Designing a minibinder against a DUF5615 family PIN-like protein

How can a small protein grip a surface that mixes greasy side chains, exposed strand backbone and positively charged arginines? Nonpolar groups favor burial, while polar groups need new partners when they lose their water. This site, on a DUF5615 family PIN-like protein from an Actinomycetes bacterium, presents both demands to a 68-residue binder. All structures and outcomes here are computed by a structure prediction model, and no binding was measured.

Target sequence: MRRRSALRLLLDANLSSRRIGSPLRERGQDLRVIADERAYEGLADELLIELASTDNRILITRSSRHFAPICRTWAEAGREHAGVILIWMLSHRQFGEIVQGVERWLDATSDPAGWRGIVVSI

Starting binder: VLFRIRSSETLEELEERAARELEELEEAGEEEEVLRIGFAFLFYFFAEDDSEEPTESDVRAFIARIRR

Backbone model:
Amino acid sequence: MRRRSALRLLLDANLSSRRIGSPLRERGQDLRVIADERAYEGLADELLIELASTDNRILITRSSRHFAPICRTWAEAGREHAGVILIWMLSHRQFGEIVQGVERWLDATSDPAGWRGIVVSI
Amino acid sequence: VLFRIRSSETLEELEERAARELEELEEAGEEEEVLRIGFAFLFYFFAEDDSEEPTESDVRAFIARIRR
């Protein structure tokens, strides 16, 4: 059973470090948790996707209403991010379903190159 | 089936691909996946900072429209 991934992830600050971040790391994911980084407290959404892209990390976020138009703007400008997982149908309290949804997508596309410019939802 | 939005696809290309994937999922009885794709599509292309979220009814109408 695979517990490690070549993919690199970034978890948006409004996602629980303990309930979502820790289970993902326990499953072998390379995860950056913005909630734990004081230097990025209050970072604007436009800057968060820039940070994730520069660090070659798939952005995982519940702020889907804000990030969807940002992703559309990047696409129109010919810019590619490193991948984005929008959490839209799941509430912030569905921790297990969020972790499973993320893992399902990572298993389906395990190569970082396959994530460039790709937006998915859970 | 996992629906991916690619930055290189136009709206028309995405609609055509979505229609094919939705047909396959409906034939397989995957109702939850059908709704997930519909929501993702509507939300991604039509959500604005101040817009209201699409309802399940909006999604079902959209799916019916692109399936013809």

The binder's N-terminal loop runs along the target strand containing Val119, while its second helix and the following loop face the target's Arg65, Arg72 and Trp88. Every mutation is in the binder. Below, residues numbered up to 53 are the binder's, and those from 64 upward are the target's. Each trial modifies the current lead, initially the starting binder, and is compared with it.

Trial 1. Loop residue Leu2 rests on the target's Arg104 and Trp105, and Glu33 in the second helix forms a salt bridge with Arg104. What does L2F/E33R do?

Result: Predicted affinity decreases, and the binder cannot be placed reliably. Turning an attractive charge pair into a repulsive one is a plausible cause, though the bulkier Phe2 may contribute.

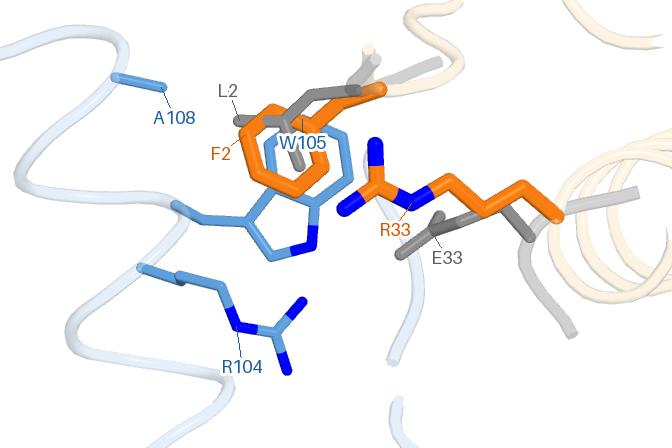
L2F/E33R near the target's Arg104 and Trp105, with old side chains in gray, new ones in orange and target residues in blue. Only one of the repeated predictions is pictured each time, with dashes for its possible hydrogen bonds; only those that persist from model to model count as bonds in the text.

Trial 2. Besides Leu2 on Trp105, loop residue Arg6 lies against the target's Ile118, and helical Arg36 touches Met89 near the like-charged Arg104. How does L2S/R6K/R36P fare?

Result: It ranks worse, with an uncertain binding mode. Proline lacks a backbone NH and may disrupt the helix, but its effect is not isolated.

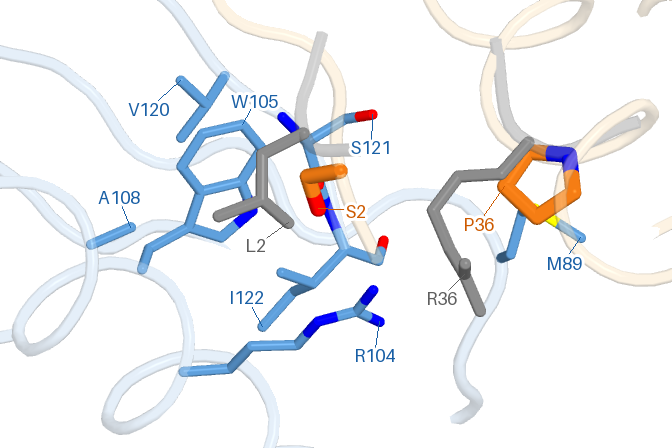
L2S and R36P near the target's Met89, Arg104 and Trp105.

Trial 3. Arg6 contacts Ile118, and helical Phe43 sits against the target's Ser64, Arg65, Ala68 and Trp88. What follows from R6L/F43D?

Result: Predicted affinity decreases sharply, and no dependable complex emerges. Aspartate probably cannot replace the ring's broad nonpolar contact, even beside an arginine.

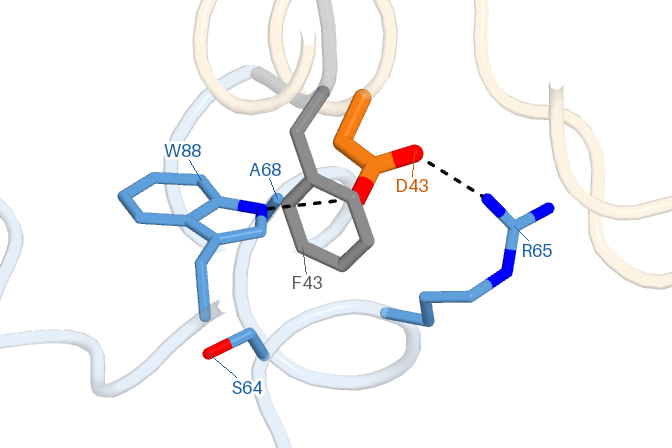
F43D among the target's Ser64, Arg65, Ala68 and Trp88.

Trial 4. Phe43 occupies that same patch, while in the loops Phe3 grazes Trp105 and Val120, and Glu52 grazes Arg65. What about F3E/F43Y/E52Q?

Result: The variant ranks far worse, its position unresolved. The patch may have no room for a hydroxyl, or losing Phe3 may be costly.

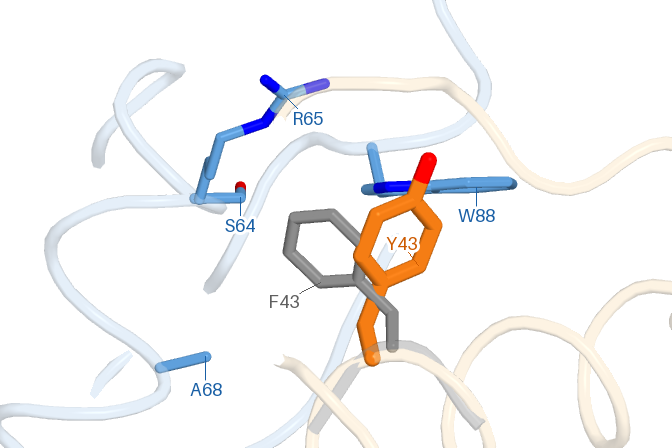
F43Y beside the target's Arg65, Ala68 and Trp88.

Trial 5. Helical Tyr44 contacts the target's Ala68, Cys71, Arg72 and Val119, and its backbone hydrogen-bonds to Arg72, which Phe45 only brushes. How does Y44W/F45D compare?

Result: There is a large decrease in predicted affinity and no trustworthy placement. Tryptophan may crowd the tyrosine's niche, and aspartate may destabilize the helix.

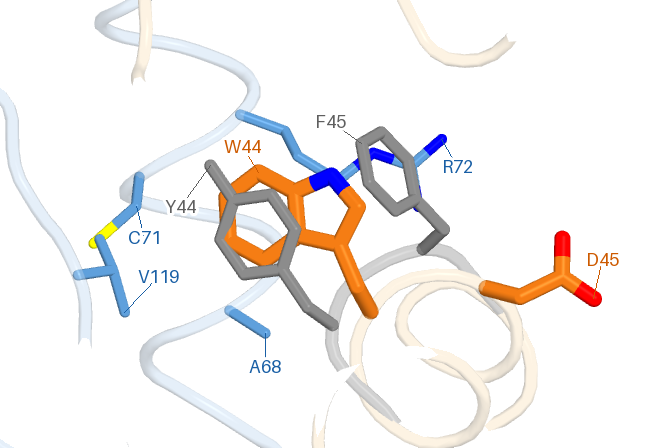
Y44W/F45D near the target's Ala68, Cys71, Arg72 and Val119.

Trial 6. Ile5 touches the target's Val119 and pairs with it through backbone hydrogen bonding, while loop residue Glu53 skims Arg65. What does I5F/E53A do?

Result: Predicted affinity increases greatly, making this the current lead. Phe5 and Ala53 keep their predecessors' contacts. Tyr44 now reaches Leu86 and Phe45 settles on Arg72, although Ala47 loses its backbone hydrogen bond to Arg72. The larger ring may help seat the helix, but the two mutations cannot be separated.

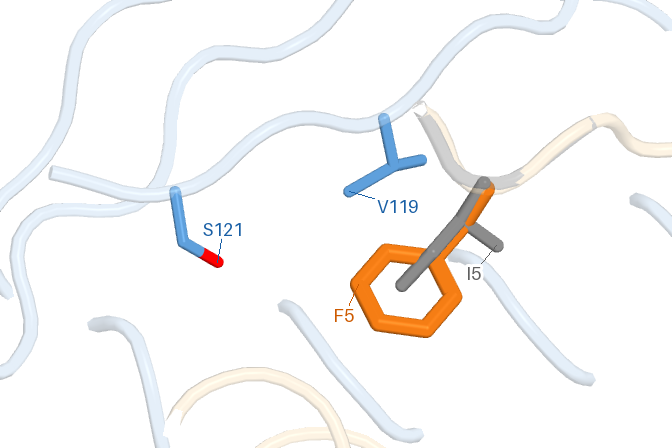
I5F beside the target's Val119 and Ser121.

Trial 7. Val1 grazes the target's Arg104, and loop residue Ala47 touches Trp88. Arg4 lies across Trp105, Ile118 and Val120 and hydrogen-bonds to Thr109. How does V1M/R4P/A47F fare?

Result: It ranks better and becomes the current lead. Phe47 spans Arg65 and Trp88, Pro4 retains only Trp105, and Met1 has no lasting contact. Phe43 gains Met89, and the backbone of Asp49 takes over hydrogen bonding to Arg65 from Ser51. Added aromatic packing and a loop stiffened by proline could both help.

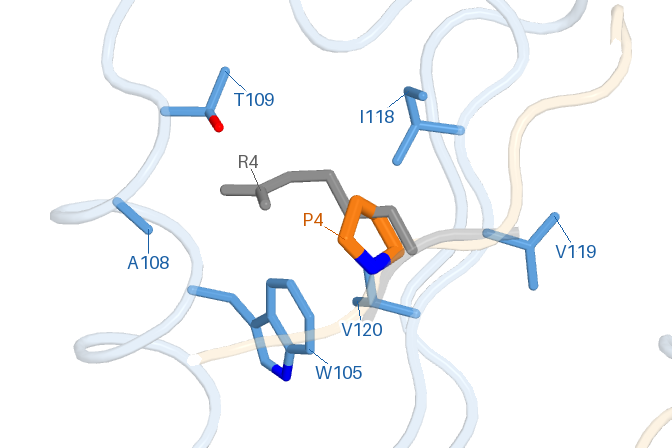
R4P near the target's Trp105, Thr109, Ile118 and Val120.

Trial 8. Phe3 lightly touches the target's Trp105, and Phe47 lies against Arg65 and Trp88. What happens with F3V/F47W?

Result: Predicted affinity decreases steeply, leaving the binding mode unclear. Tryptophan may fit poorly, or Phe3 may matter more than its slight target contact suggests.

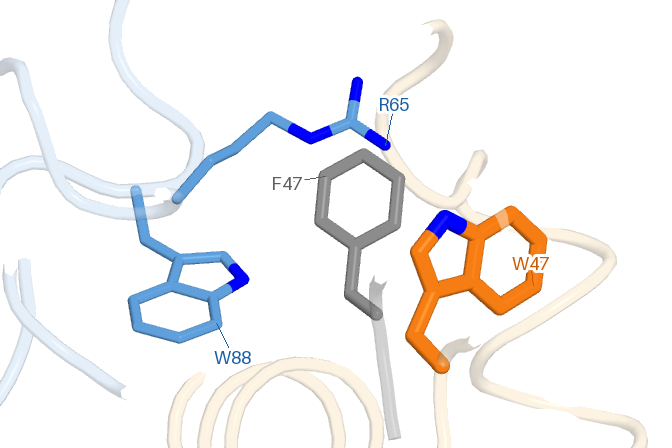
F47W beside the target's Arg65 and Trp88.

Trial 9. Phe5 rests on the target's Val119 and pairs with its backbone, while loop residue Asp50 skims Arg65. Where does F5L/D50Q rank?

Result: It ranks far worse and has no reliable placement. Leucine can make the same backbone bond, so side-chain shape or the lost negative charge is a likelier cause.

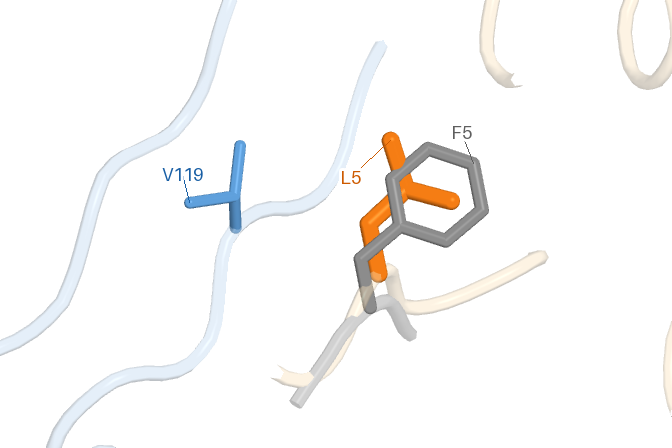
F5L beside the target's Val119.

Trial 10. Phe45 leans on the target's Arg72, and Phe3 brushes Trp105. What is the effect of F3V/F45Y?

Result: A large decrease in predicted affinity comes with an ill-defined complex. F3V is shared with trial 8, which casts suspicion on it without clearing Tyr45. Phe3 might support the binder's own fold.

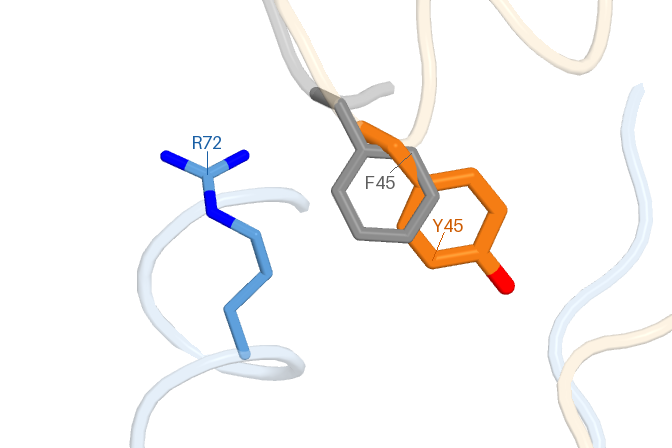
F45Y beside the target's Arg72.

Trial 11. Leu2 contacts the target's Arg104 and Trp105, and helical Ala40 just reaches Ser121. What does L2G/A40D do?

Result: Predicted affinity increases, and this becomes the current lead. Gly2 and Asp40 hardly touch the target, but Met1 gains Trp105, Pro4 gains Val120, and Arg36 hydrogen-bonds to the backbone of Ser121. Glycine may let the terminus settle, while Asp40 may help position Arg36.

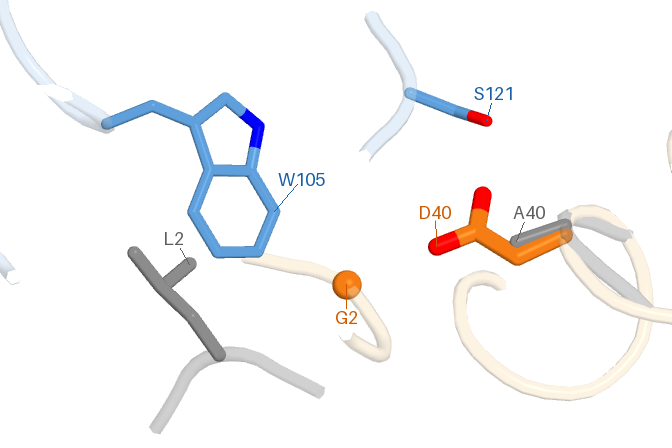
L2G/A40D near the target's Trp105 and Ser121.

Trial 12. Arg6 lies on the target's Ile118. Loop residue Glu48 makes a salt bridge with Arg72 and a backbone hydrogen bond to Arg65. How does R6D/E48L compare?

Result: It ranks worse. Asp6 still touches Ile118, but Leu48 has no persistent contact. Arg36 also loses Ile122, and Phe43 loses Met89. Losing the glutamate's polar links is a likely cost.

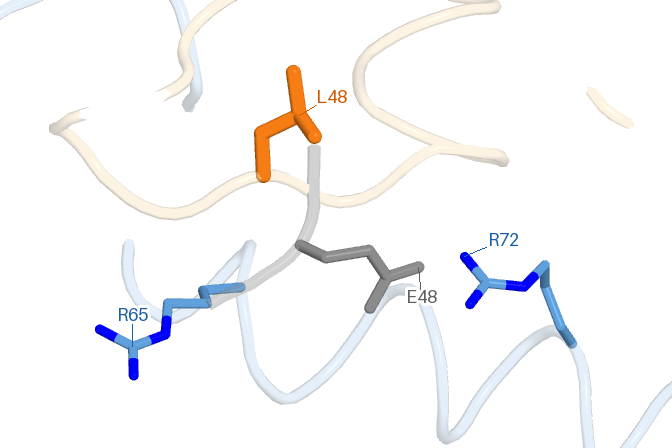
E48L near the target's Arg65 and Arg72.

Trial 13. Loop residues Glu9 and Glu30 have no steady partner on the target. What follows from E9W/E30R?

Result: Predicted affinity decreases greatly. Neither new residue engages the target. Asp40 gains a hydrogen bond to Ser121, while Pro4 loses Val120 and Phe47 loses Trp88. The contacts leave the size of the drop unexplained, though a more positive binder may suit this arginine-rich target less well.

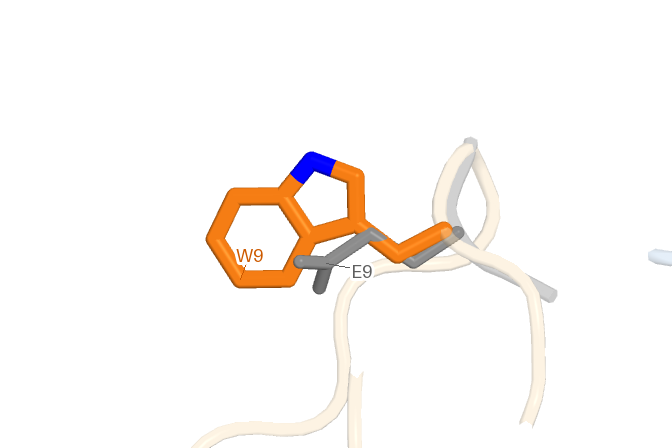
E9W, with no target residue close enough to be drawn.

Trial 14. Gly2 grazes the target's Trp105, Tyr44 nestles among Ala68, Cys71, Arg72, Leu86 and Val119, and Phe47 covers Arg65 and Trp88. How does G2A/Y44H/F47H fare?

Result: The design ranks far worse, with no convincing bound arrangement. Histidine is smaller and more polar than either ring it replaces, so it probably fills these patches poorly.

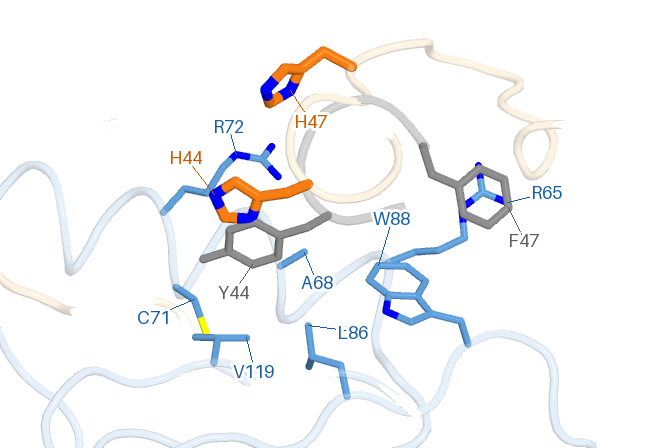
Y44H and F47H near the target's Arg65, Arg72, Leu86, Trp88 and Val119.

Trial 15. Pro4 touches the target's Trp105 and Val120, and Phe5 pairs with the backbone of Val119. What about P4L/F5Y?

Result: Predicted affinity decreases sharply, and the binder's position is uncertain. Leucine removes a backbone constraint and tyrosine adds a hydroxyl, either of which could upset the strand pairing.

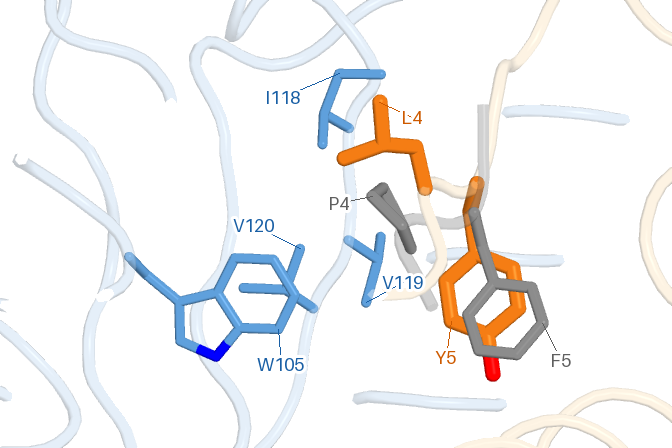
P4L/F5Y along the target's Trp105, Ile118, Val119 and Val120.

Trial 16. Neither helical Phe39 nor loop residue Ala53 consistently contacts the target in the current lead. What does F39L/A53L do?

Result: Predicted affinity is essentially unchanged, and the lead stays. Leu39 makes no lasting contact, while Leu53 reaches the target's Met89. An extra contact need not bring a net benefit.

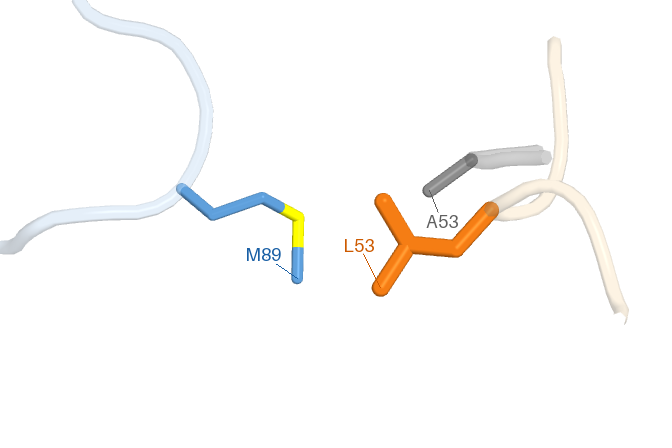
A53L beside the target's Met89.

Trial 17. Glu9 has no steady target contact, and loop residue Ser51 skims the target's Arg65. Where does E9W/S51E rank?

Result: It ranks far worse. Trp9 finds no partner, and Glu51 bonds to Arg65 through its backbone. Arg36 and Asp40 gain hydrogen bonds to Ser121 and Phe39 reaches Met89, but Pro4 loses Trp105 and Val120, and Phe43 loses Met89. E9W, shared with trial 13, may disturb the N-terminal loop indirectly.

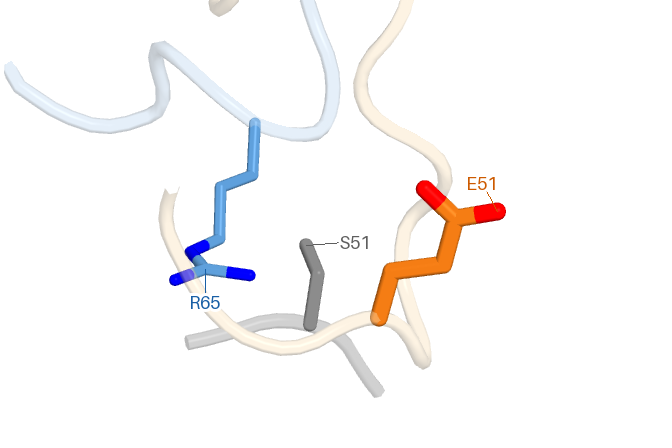
S51E beside the target's Arg65.

Trial 18. Ser7 touches the target's Ala75 and Gly117 and pairs with the Gly117 backbone. Phe47 covers Arg65 and Trp88, and Ser51 brushes Arg65. What happens with S7I/F47Q/S51W?

Result: The decrease in predicted affinity is large. Ile7 keeps the old contacts and adds Gly78, Arg79 and Glu80, and Trp51 rests on Arg65. However, Gln47 only grazes Arg65, and Glu48 and Asp49 lose their backbone bonds to it. The ring at 47 may have held this loop in place.

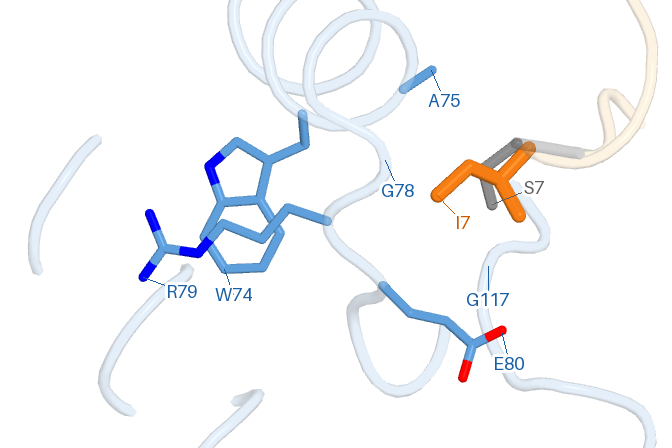
S7I near the target's Ala75, Gly78, Arg79, Glu80 and Gly117.

Trial 19. Arg36 hydrogen-bonds to the backbone of the target's Ser121 and lies against Ile122. Gly2 grazes Trp105, and Asp50 grazes Arg65. How does G2F/R36Q/D50L compare?

Result: It ranks worse. Gln36 loses its hold on the target, Phe2 merely brushes Trp105, and Met1 loses that tryptophan. Backbone bonding to Arg65 shifts from Asp49 to Leu50 and Phe47. Glutamine may lack the reach and charge needed at the target's C-terminal end.

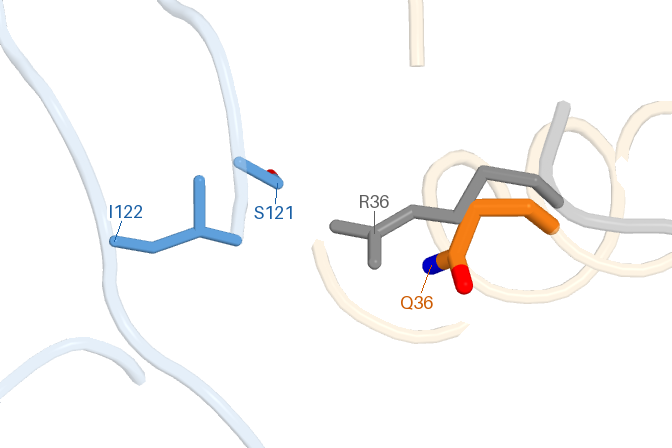
R36Q near the target's Ser121 and Ile122.

The best design is the lead from trial 11, carrying V1M/L2G/R4P/I5F/A40D/A47F/E53A. It ranks far better than the starting binder, and its interface is predicted with confidence.

Final binder: MGFPFRSSETLEELEERAARELEELEEAGEEEEVLRIGFDFLFYFFFEDDSEAPTESDVRAFIARIRR

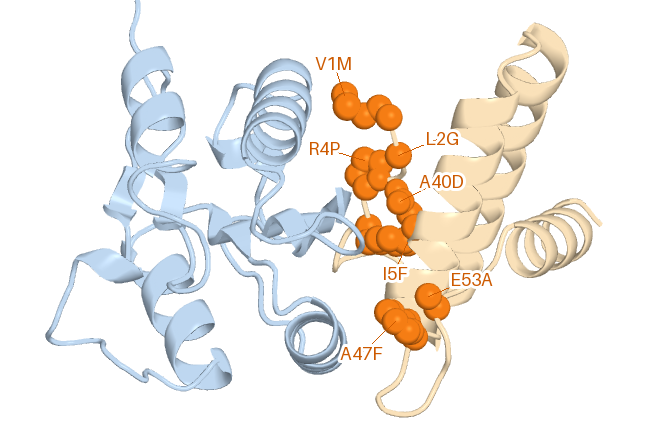
The final complex, with the target in pale blue, the binder in pale orange and side chains that differ from the start as orange spheres.

What does this target want from a binder? Because mutations came in groups, individual preferences remain inferences. The predictions favor an N-terminal segment that pairs with the target's strand, Phe5 with Val119 and Ser7 with Gly117. Alongside it, Met1 and Pro4 offer nonpolar surface to Trp105, with a flexible glycine between them, and Arg6 lies on Ile118.

They also favor an aromatic cluster: Phe43 on the target's Trp88 and Met89, Tyr44 among Ala68, Cys71, Arg72, Leu86 and Val119, Phe45 on Arg72, and Phe47 across Arg65 and Trp88. Polar links complete the interface, with acidic Glu48 meeting Arg72, the backbones of Glu48 and Asp49 meeting Arg65, and the long Arg36 reaching Ser121.

The predictions disfavor variants that make these rings larger or more polar, put proline in the second helix, or give up Glu48 or Arg36. They also caution against replacing the binder's Phe3 or putting tryptophan at position 9, although neither position makes much contact with the target.